# A minibinder for a Parabacteroides PD-(D/E)XK nuclease family transposase

A tryptophan on one of the target's helices stands out at this site, where both helices of a 67-residue minibinder rest against it. The target is a PD-(D/E)XK nuclease family transposase from Parabacteroides, possibly just one domain of it.

Target sequence: MPFFDKKEEECETGLDYWLYTLKYMEQLKTIPFKGQKALFERLEKLAKIVNLNKKERMEYEECLKVYRDNQNTWDYAIEKGYQEGVEKGLEDGLKKGMEQGLEQGLEQGLERGLEQGLFQGVRQVALNMKRKGMEVSAIMECTGLDAGTIAEL

Starting binder: SAEERRLKRLILRRGRELDERLAAEAARNPGSPEIQLQNLIVRHFYQLARYLFRGELPALEAEIAAE

The predicted pose of the binder on its target:
Amino acid sequence: MPFFDKKEEECETGLDYWLYTLKYMEQLKTIPFKGQKALFERLEKLAKIVNLNKKERMEYEECLKVYRDNQNTWDYAIEKGYQEGVEKGLEDGLKKGMEQGLEQGLEQGLERGLEQGLFQGVRQVALNMKRKGMEVSAIMECTGLDAGTIAEL
Amino acid sequence: SAEERRLKRLILRRGRELDERLAAEAARNPGSPEIQLQNLIVRHFYQLARYLFRGELPALEAEIAAE
Repeated sequence: MPFFDKKEEECETGLDYWLYTLKYMEQLKTIPFKGQKALFERLEKLAKIVNLNKKERMEYEECLKVYRDNQNTWDYAIEKGYQEGVEKGLEDGLKKGMEQGLEQGLEQGLERGLEQGLFQGVRQVALNMKRKGMEVSAIMECTGLDAGTIAEL
Repeated sequence: SAEERRLKRLILRRGRELDERLAAEAARNPGSPEIQLQNLIVRHFYQLARYLFRGELPALEAEIAAE
């Protein structure tokens, strides 16, 4: 969308918000994880401007509730992954010879820790949905996990 | 309006393309939580767009296919 350049606060219509959100969906892989969370929260704003019927609103609100009920879990998983990455990077740097530089060990530990934290976060989200009695198909759709994984939770 | 309808088609076409791409990528990378989250985000975007435009969806999808 090279011609759409409104900022979020400049959006006036529902289509403006949709185009704004689409622009950042096109760039999703270049956005930091916190920005990806912000994009999910923007979907909530879009839902406020649309006229959903009763069934559609219930279905959308269930998916949104999954994300919101687990927002602290997402935040915790990210922070824990960052902490573990820093700790592992420092430990690896000290063990493997101090001349290599702390920066490389920290970088590797951060990447690994963030990956583990996100995985734990997705599983915790699915577990919370399961505990609330949500259907497996809804859990699969909202989390991306397969039915076998959800059954083992 | 004709412009509104064109923008709805753009949103649906790009949303479907993104959803399909991220779903395929997530299937190839089941152990990557980052890719799984990206798939979740795009899926919600596409699903919400389909719900928003559902009254026009058959016509919009036919127009997209004709392009």

However plausible, the structures and binding effects described here are computed, not measured. Each step edits the incumbent, the best binder so far.

## The tryptophan and the middle of helix 2

Step 1 makes I11W and Q38E, and the variant's predicted affinity is lower than the incumbent's. Binder I11 sits against the tryptophan, target W18, while binder Q38 touches target L28 and hydrogen-bonds to K29. The variant cannot be placed reliably on the target, so its contacts offer no explanation.

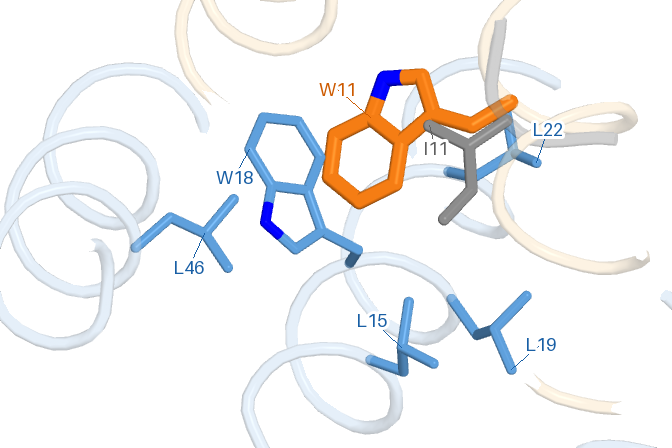
I11W laid onto the earlier pose, with the old side chain gray, the new one orange, and target L15, W18, L19, L22 and L46 blue. In every panel, a dashed line is a polar contact in that particular model; the text counts only contacts that most of the models share.

H44L, applied in step 2, yields a much tighter predicted binder and is kept. The histidine touches target F40 and L43; leucine retains both and adds E44 and Y60. This largely hydrophobic patch probably prefers a side chain with no polar atoms to bury.

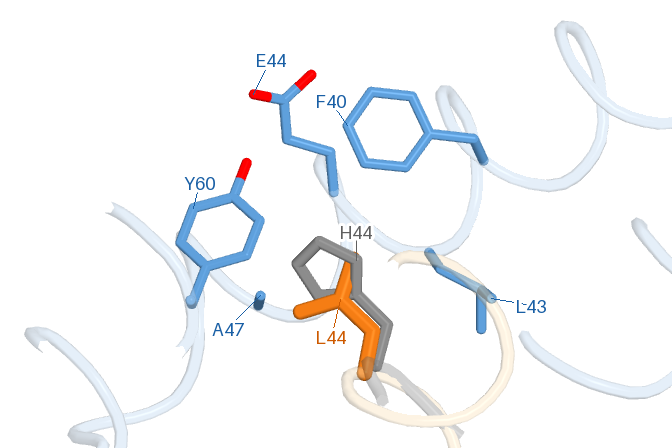
H44L near target F40, L43, E44 and Y60, with the old binder laid onto the new pose.

Versus the incumbent, step 3's Q47F and G55P variant is predicted to be the stronger binder, and both edits carry forward. Phenylalanine gives up a hydrogen bond to the backbone of target E56 but lies across target L52, E56 and E59. Binder position 55 makes no lasting contact, though neighbouring R54 gains a hydrogen bond to the backbone of target N51. Either edit could be responsible.

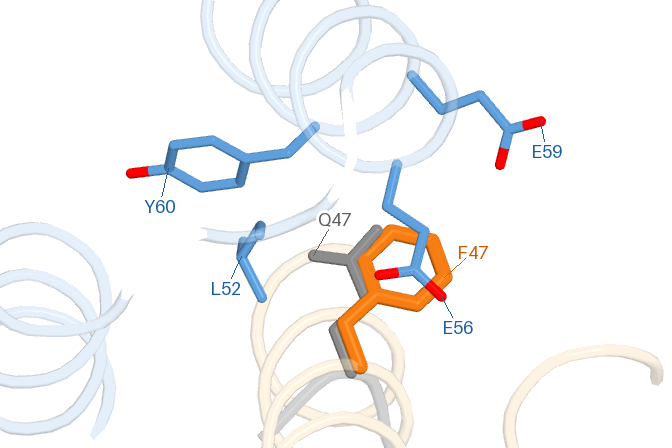
Q47F beside target L52, E56, E59 and Y60.

## The polar contacts at target E26 and K29

Step 4 changes the binder by L10K, P33L, L37F and Q38M. What follows is a large predicted loss of binding. Methionine stays against target L28 and Q36 but loses glutamine's hydrogen bonds to target K29 and Q36, a plausible cost. Binder F37 keeps leucine's partners, L33 loses target N70, and K10 settles against target M1 and L19. No edit can be blamed alone.

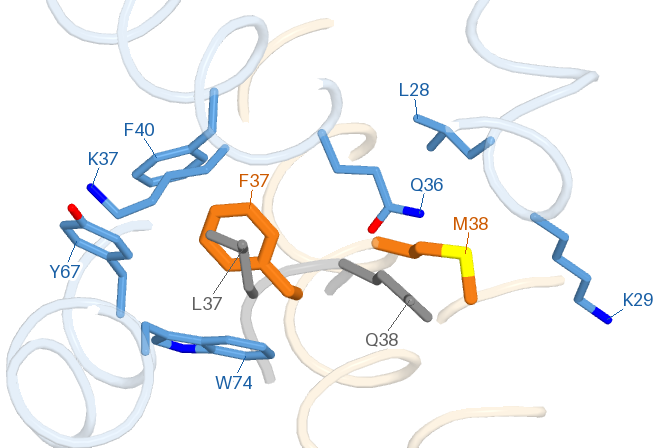
L37F and Q38M among target L28, K29, Q36, K37, F40, Y67 and W74.

In step 5, R14Q with R43S is expected to impair binding severely. Glutamine still touches target L22 and adds M1, but lacks the charge for arginine's salt bridge with target E26. Serine loses the contact with target C63. The broken salt bridge is a likely cause, although it is not tested separately.

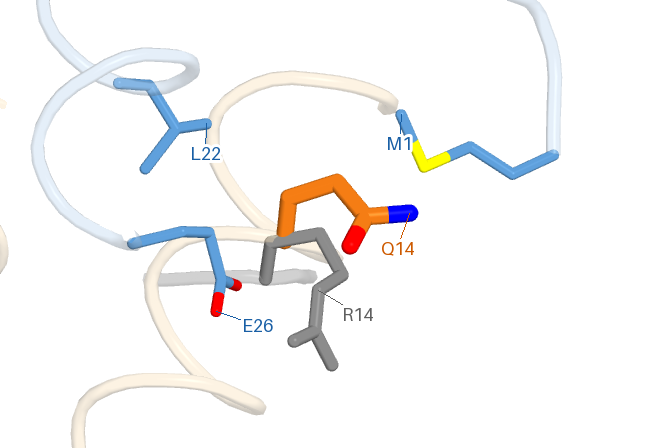
R14Q beside target M1, L22 and E26.

## The C-terminal ends of the helices

Step 6 makes Y51A and L52E; modelled affinity is higher, and the variant becomes the incumbent. Tyrosine lies on target V50, N51 and L118, whereas alanine only grazes the target. Glutamate keeps leucine's contact with target W18 and adds V50. The contacts do not clearly explain the gain, but this edge apparently does not need both bulky side chains.

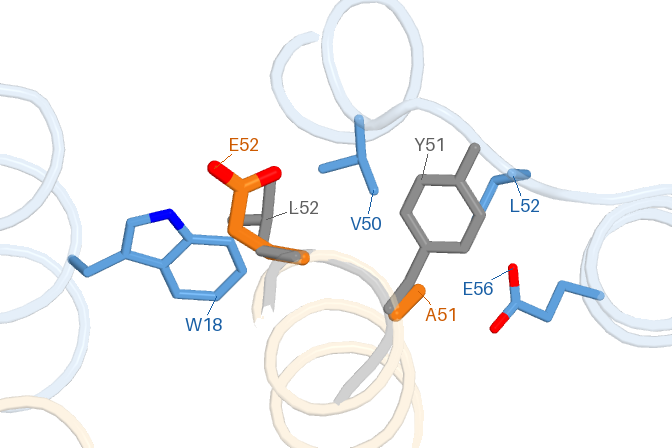
Y51A and L52E near target W18, V50, L52 and E56, with the old binder laid onto the new pose.

L22F, applied in step 7, yields a binder predicted to be about equal to the incumbent, which stays. Leucine just brushes target K29, while phenylalanine rests on target L28 and K29. Extra contact alone brings no evident benefit.

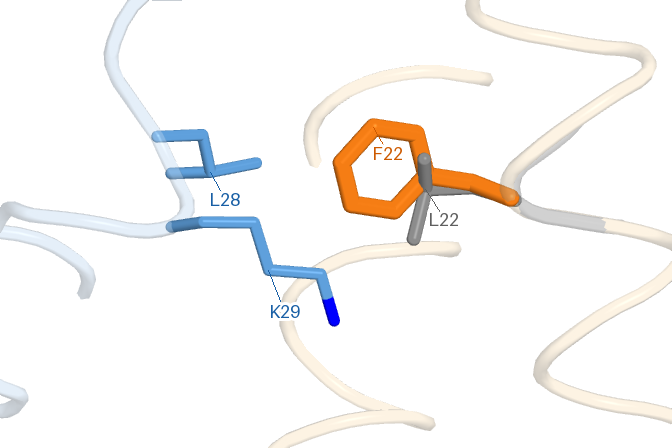
L22F beside target L28 and K29.

Step 8 combines L10R, L22F, F47L and A59E. Against the incumbent this is the stronger binder in prediction, and all four edits are kept. Binder R10 leans on target M1, and F22 again reaches target L28 and K29. Leucine at 47 preserves the ring's contacts with target E56, E59 and Y60, while binder position 59 has no steady partner. Since L22F alone changes little, the gain probably involves the other edits.

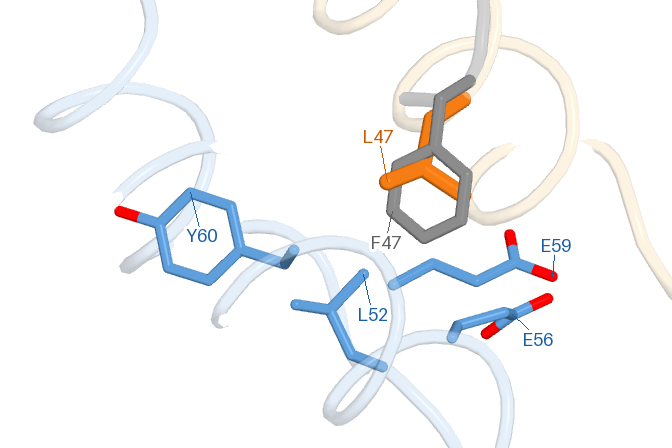
F47L beside target L52, E56, E59 and Y60.

## The hydrophobic centre and its borders

Step 9 reverts the binder by L44H, and predicted binding suffers. Histidine touches target F40, L43 and Y60 as leucine does, and even adds C63. Together with step 2, this suggests that nonpolar character matters more here than the number of neighbours.

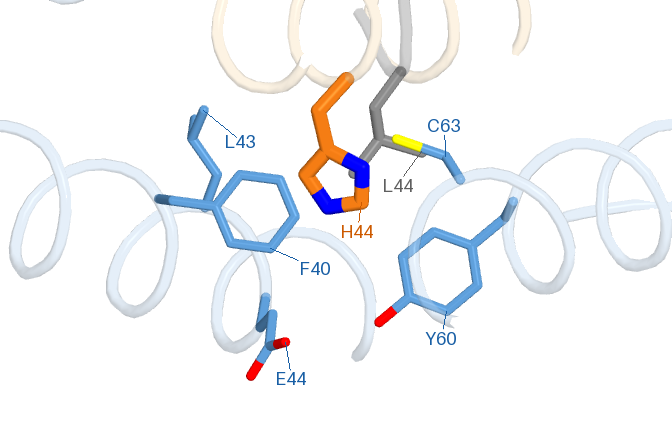
L44H among target F40, L43, E44, Y60 and C63.

I11M with E34W, in step 10, is predicted to weaken binding. Methionine stays on target W18 but trades L19 for L22. Tryptophan keeps glutamate's contact with target F33 and adds M134. Flexible methionine may fit less snugly than isoleucine, though the tryptophan could also be the cost.

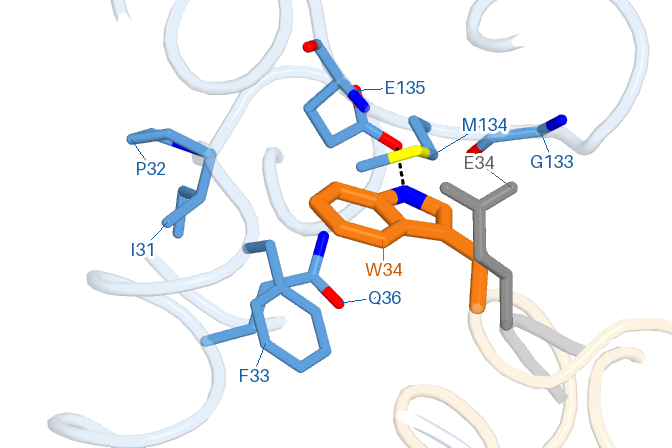
E34W near target P32, F33, Q36 and M134.

Step 11's F22V variant has lower computed affinity than the incumbent. Phenylalanine covers target L28 and K29, while valine holds neither. Leucine does about as well as phenylalanine in step 7, so the trouble may be valine's short reach or its poorer fit to a helix, rather than the missing ring.

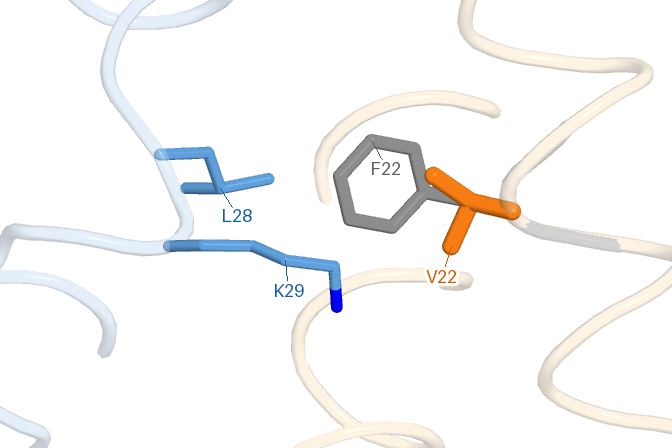
F22V beside target L28 and K29.

R50V and E52I, applied in step 12, yield a looser predicted binder. Position 50 only skims the target before and after, and isoleucine meets target W18 and V50 just as glutamate does. These contacts leave the loss unexplained, though both edits put greasy, β-branched residues where charges may be better suited.

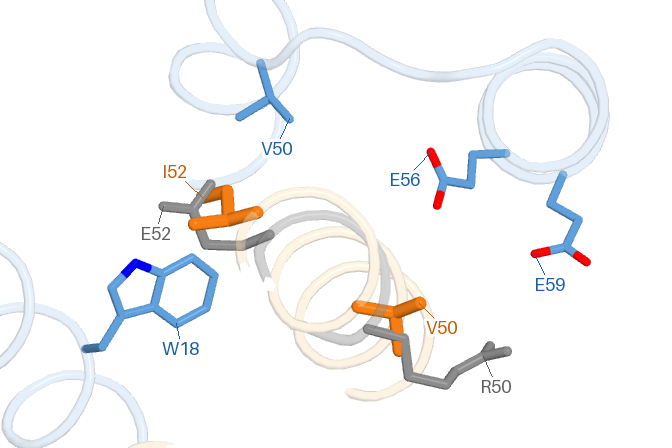
E52I and R50V near target W18, V50, E56 and E59.

Versus the incumbent, step 13's I11Q variant is predicted to be by far the weaker binder. Like methionine, glutamine keeps target W18 and swaps L19 for L22, while binder F53 loses target L15. The same shift accompanies a smaller loss in step 10, so a polar amide among these hydrophobic residues probably adds a penalty.

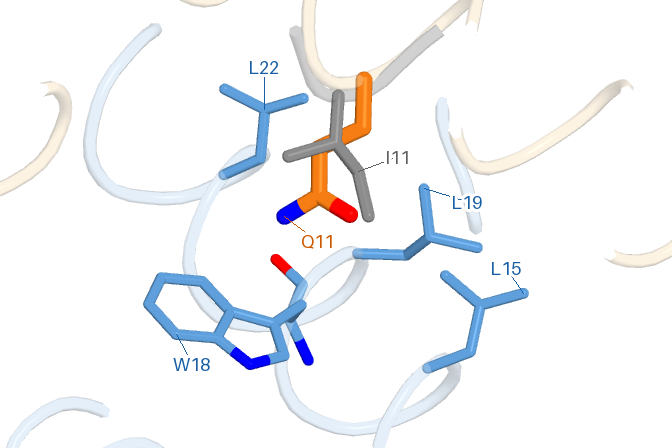
I11Q near target L15, W18, L19 and L22, with the old binder laid onto the new pose.

Step 14 changes the binder by E20R, L44F, L47Q and E52S, and a steep fall in modelled binding follows. Phenylalanine adds target E44 and C63, but glutamine retains little of leucine's hold on target E56, E59 and Y60, and serine loses target V50. Position 20 stays off the interface. Crowding at 44 and thinner packing nearby are both possible causes.

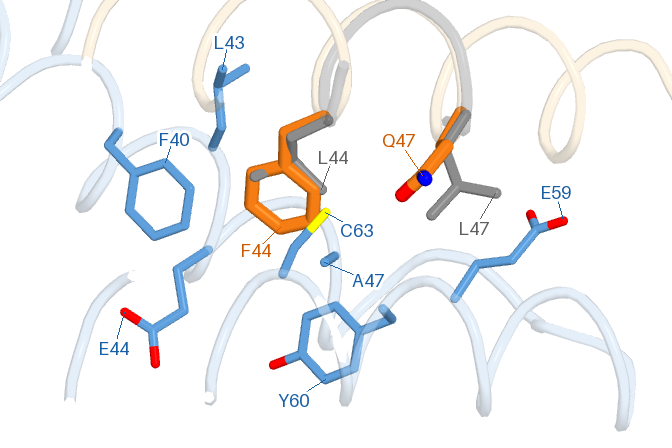
L44F and L47Q among target F40, L43, E44, E59, Y60 and C63.

## The outer edges

L7I, in step 15, is expected to make little difference to binding and is not adopted. Both isomers lie against target L15 and L19, suggesting that this spot accepts either branching pattern.

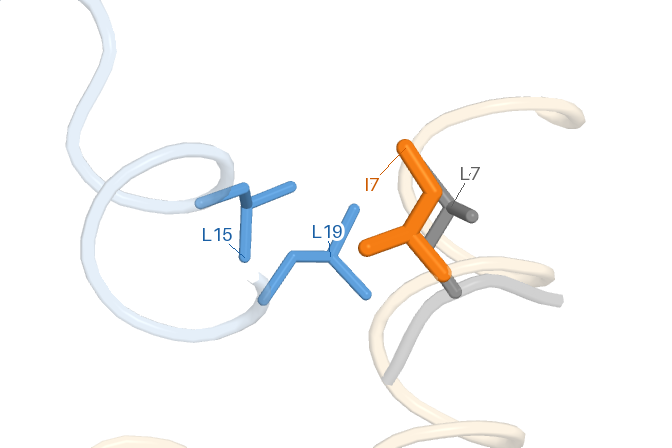
L7I beside target L15 and L19.

Step 16 makes P33A, Q38L, L40Y and R54K, and predicted affinity is far below the incumbent's. Alanine loses target W74 and A77, and tyrosine loses target F40 and W74. Lysine preserves arginine's hydrogen bond and salt bridge. Leucine at 38 keeps its neighbours but cannot hydrogen-bond to target K29 and Q36. This echoes step 4, although neither step isolates that position.

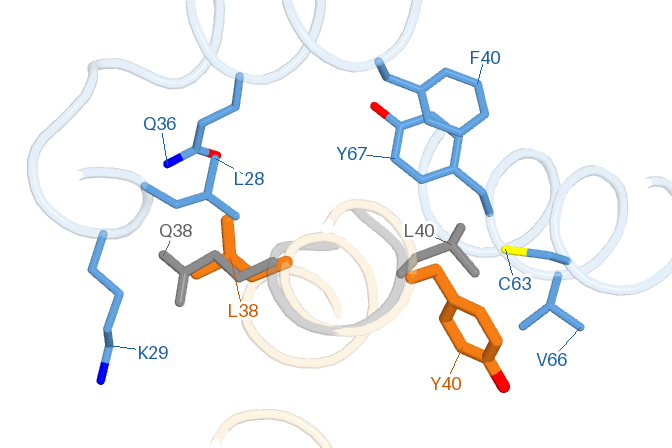
L40Y and Q38L among target L28, K29, Q36, F40, C63, V66 and Y67.

A51R and F53L, applied in step 17, yield a binder modelled as looser. Arginine keeps target E56, adds target V50 and L52, and hydrogen-bonds to the backbone of N51, while leucine loses phenylalanine's contact with target L15. That loss may outweigh the additions, or position 51 may prefer a small residue, consistent with step 6.

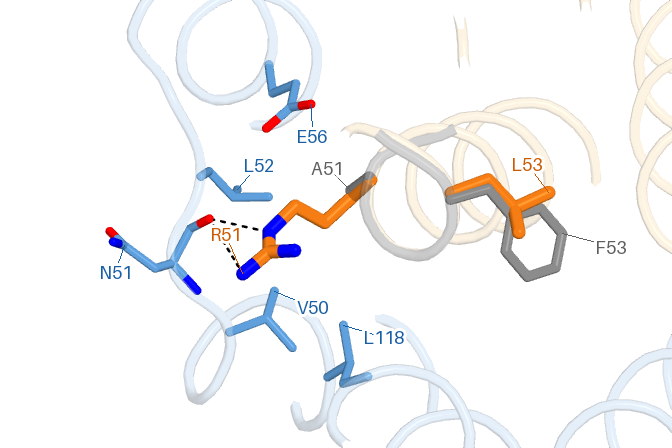
A51R and F53L with target V50, N51, L52 and E56, the old binder laid onto the new pose.

## The patches around target L43

Compared with the incumbent, step 18's Q36T and F45L variant is the weaker predicted binder. Binder F45 spans target W18, T21, L22, M25 and L43; leucine misses L43, and binder L48 also loses target L43 and L46. Threonine sits more firmly on target W74 than glutamine does. Reduced central packing seems the likelier cause, but the edits are not separated.

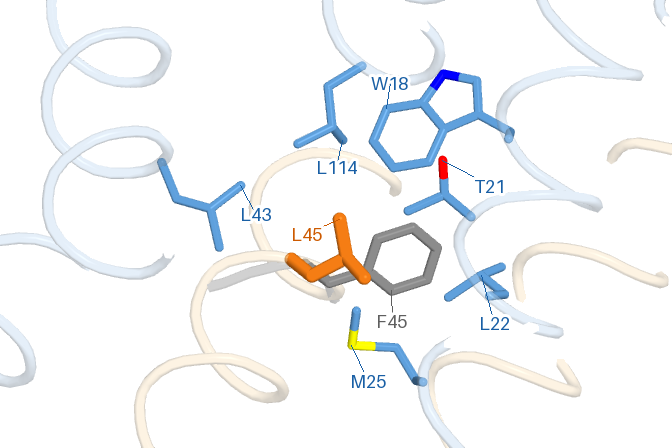
F45L near target W18, T21, L22, M25 and L43, with the old binder laid onto the new pose.

Step 19 changes the binder by L44W, and the predicted result is impaired binding. Tryptophan keeps target F40, L43 and Y60 and adds E44, A47, C63 and L64. Its large ring probably fits the space less comfortably than leucine, despite touching more.

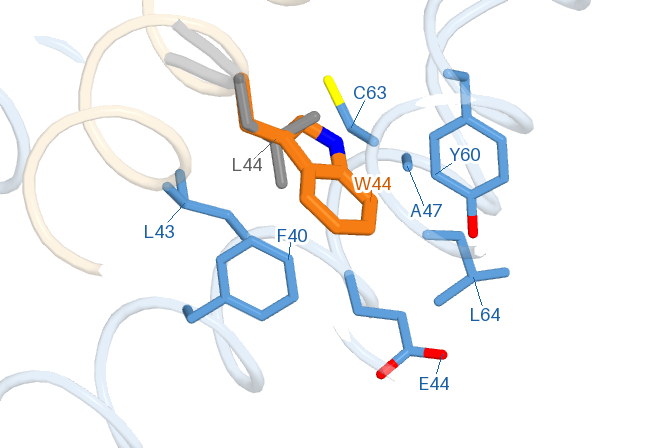
L44W among target F40, L43, E44, A47, Y60, C63 and L64.

## The whole interface

The best design is the incumbent from step 8, predicted to bind far better than the start, with a confidently modelled interface. It carries L10R, L22F, H44L, Q47L, Y51A, L52E, G55P and A59E.

Final binder: SAEERRLKRRILRRGRELDERFAAEAARNPGSPEIQLQNLIVRLFYLLARAEFRPELPELEAEIAAE

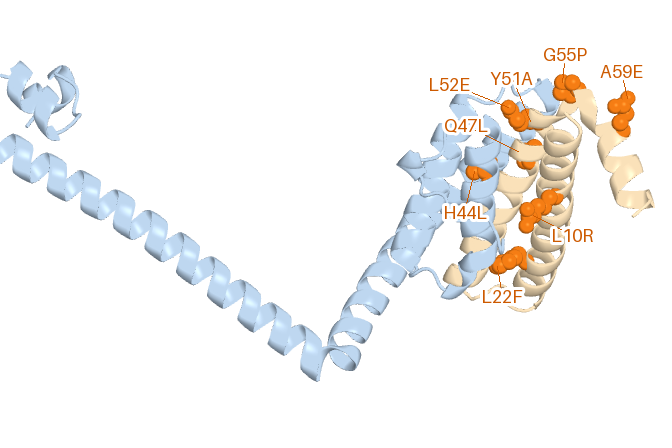
The final complex, with the target pale blue, the binder pale orange, and side chains that differ from the start as orange spheres.

The predictions favor a hydrophobic centre with well-matched side chains. Single edits give the clearest guidance: leucine at binder position 44 against target F40, L43 and Y60; isoleucine at 11 against target W18 and L19; and phenylalanine or leucine at 22 near target K29. Position 7 accepts leucine or isoleucine. Binder L37, L40, I41 and L48 extend this nonpolar face, though none is tested alone.

Combined edits suggest, less firmly, keeping phenylalanine at binder positions 45 and 53, a nonpolar residue at 47, and alanine at 51 alongside glutamate at 52. They also favor arginine at 14 for its salt bridge to target E26, and glutamine at 38 for its hydrogen bonds to target K29 and Q36. The predictions argue against polar side chains at 11 or 44, tryptophan at 44, valine at 22, and adding bulk merely to touch more of the target.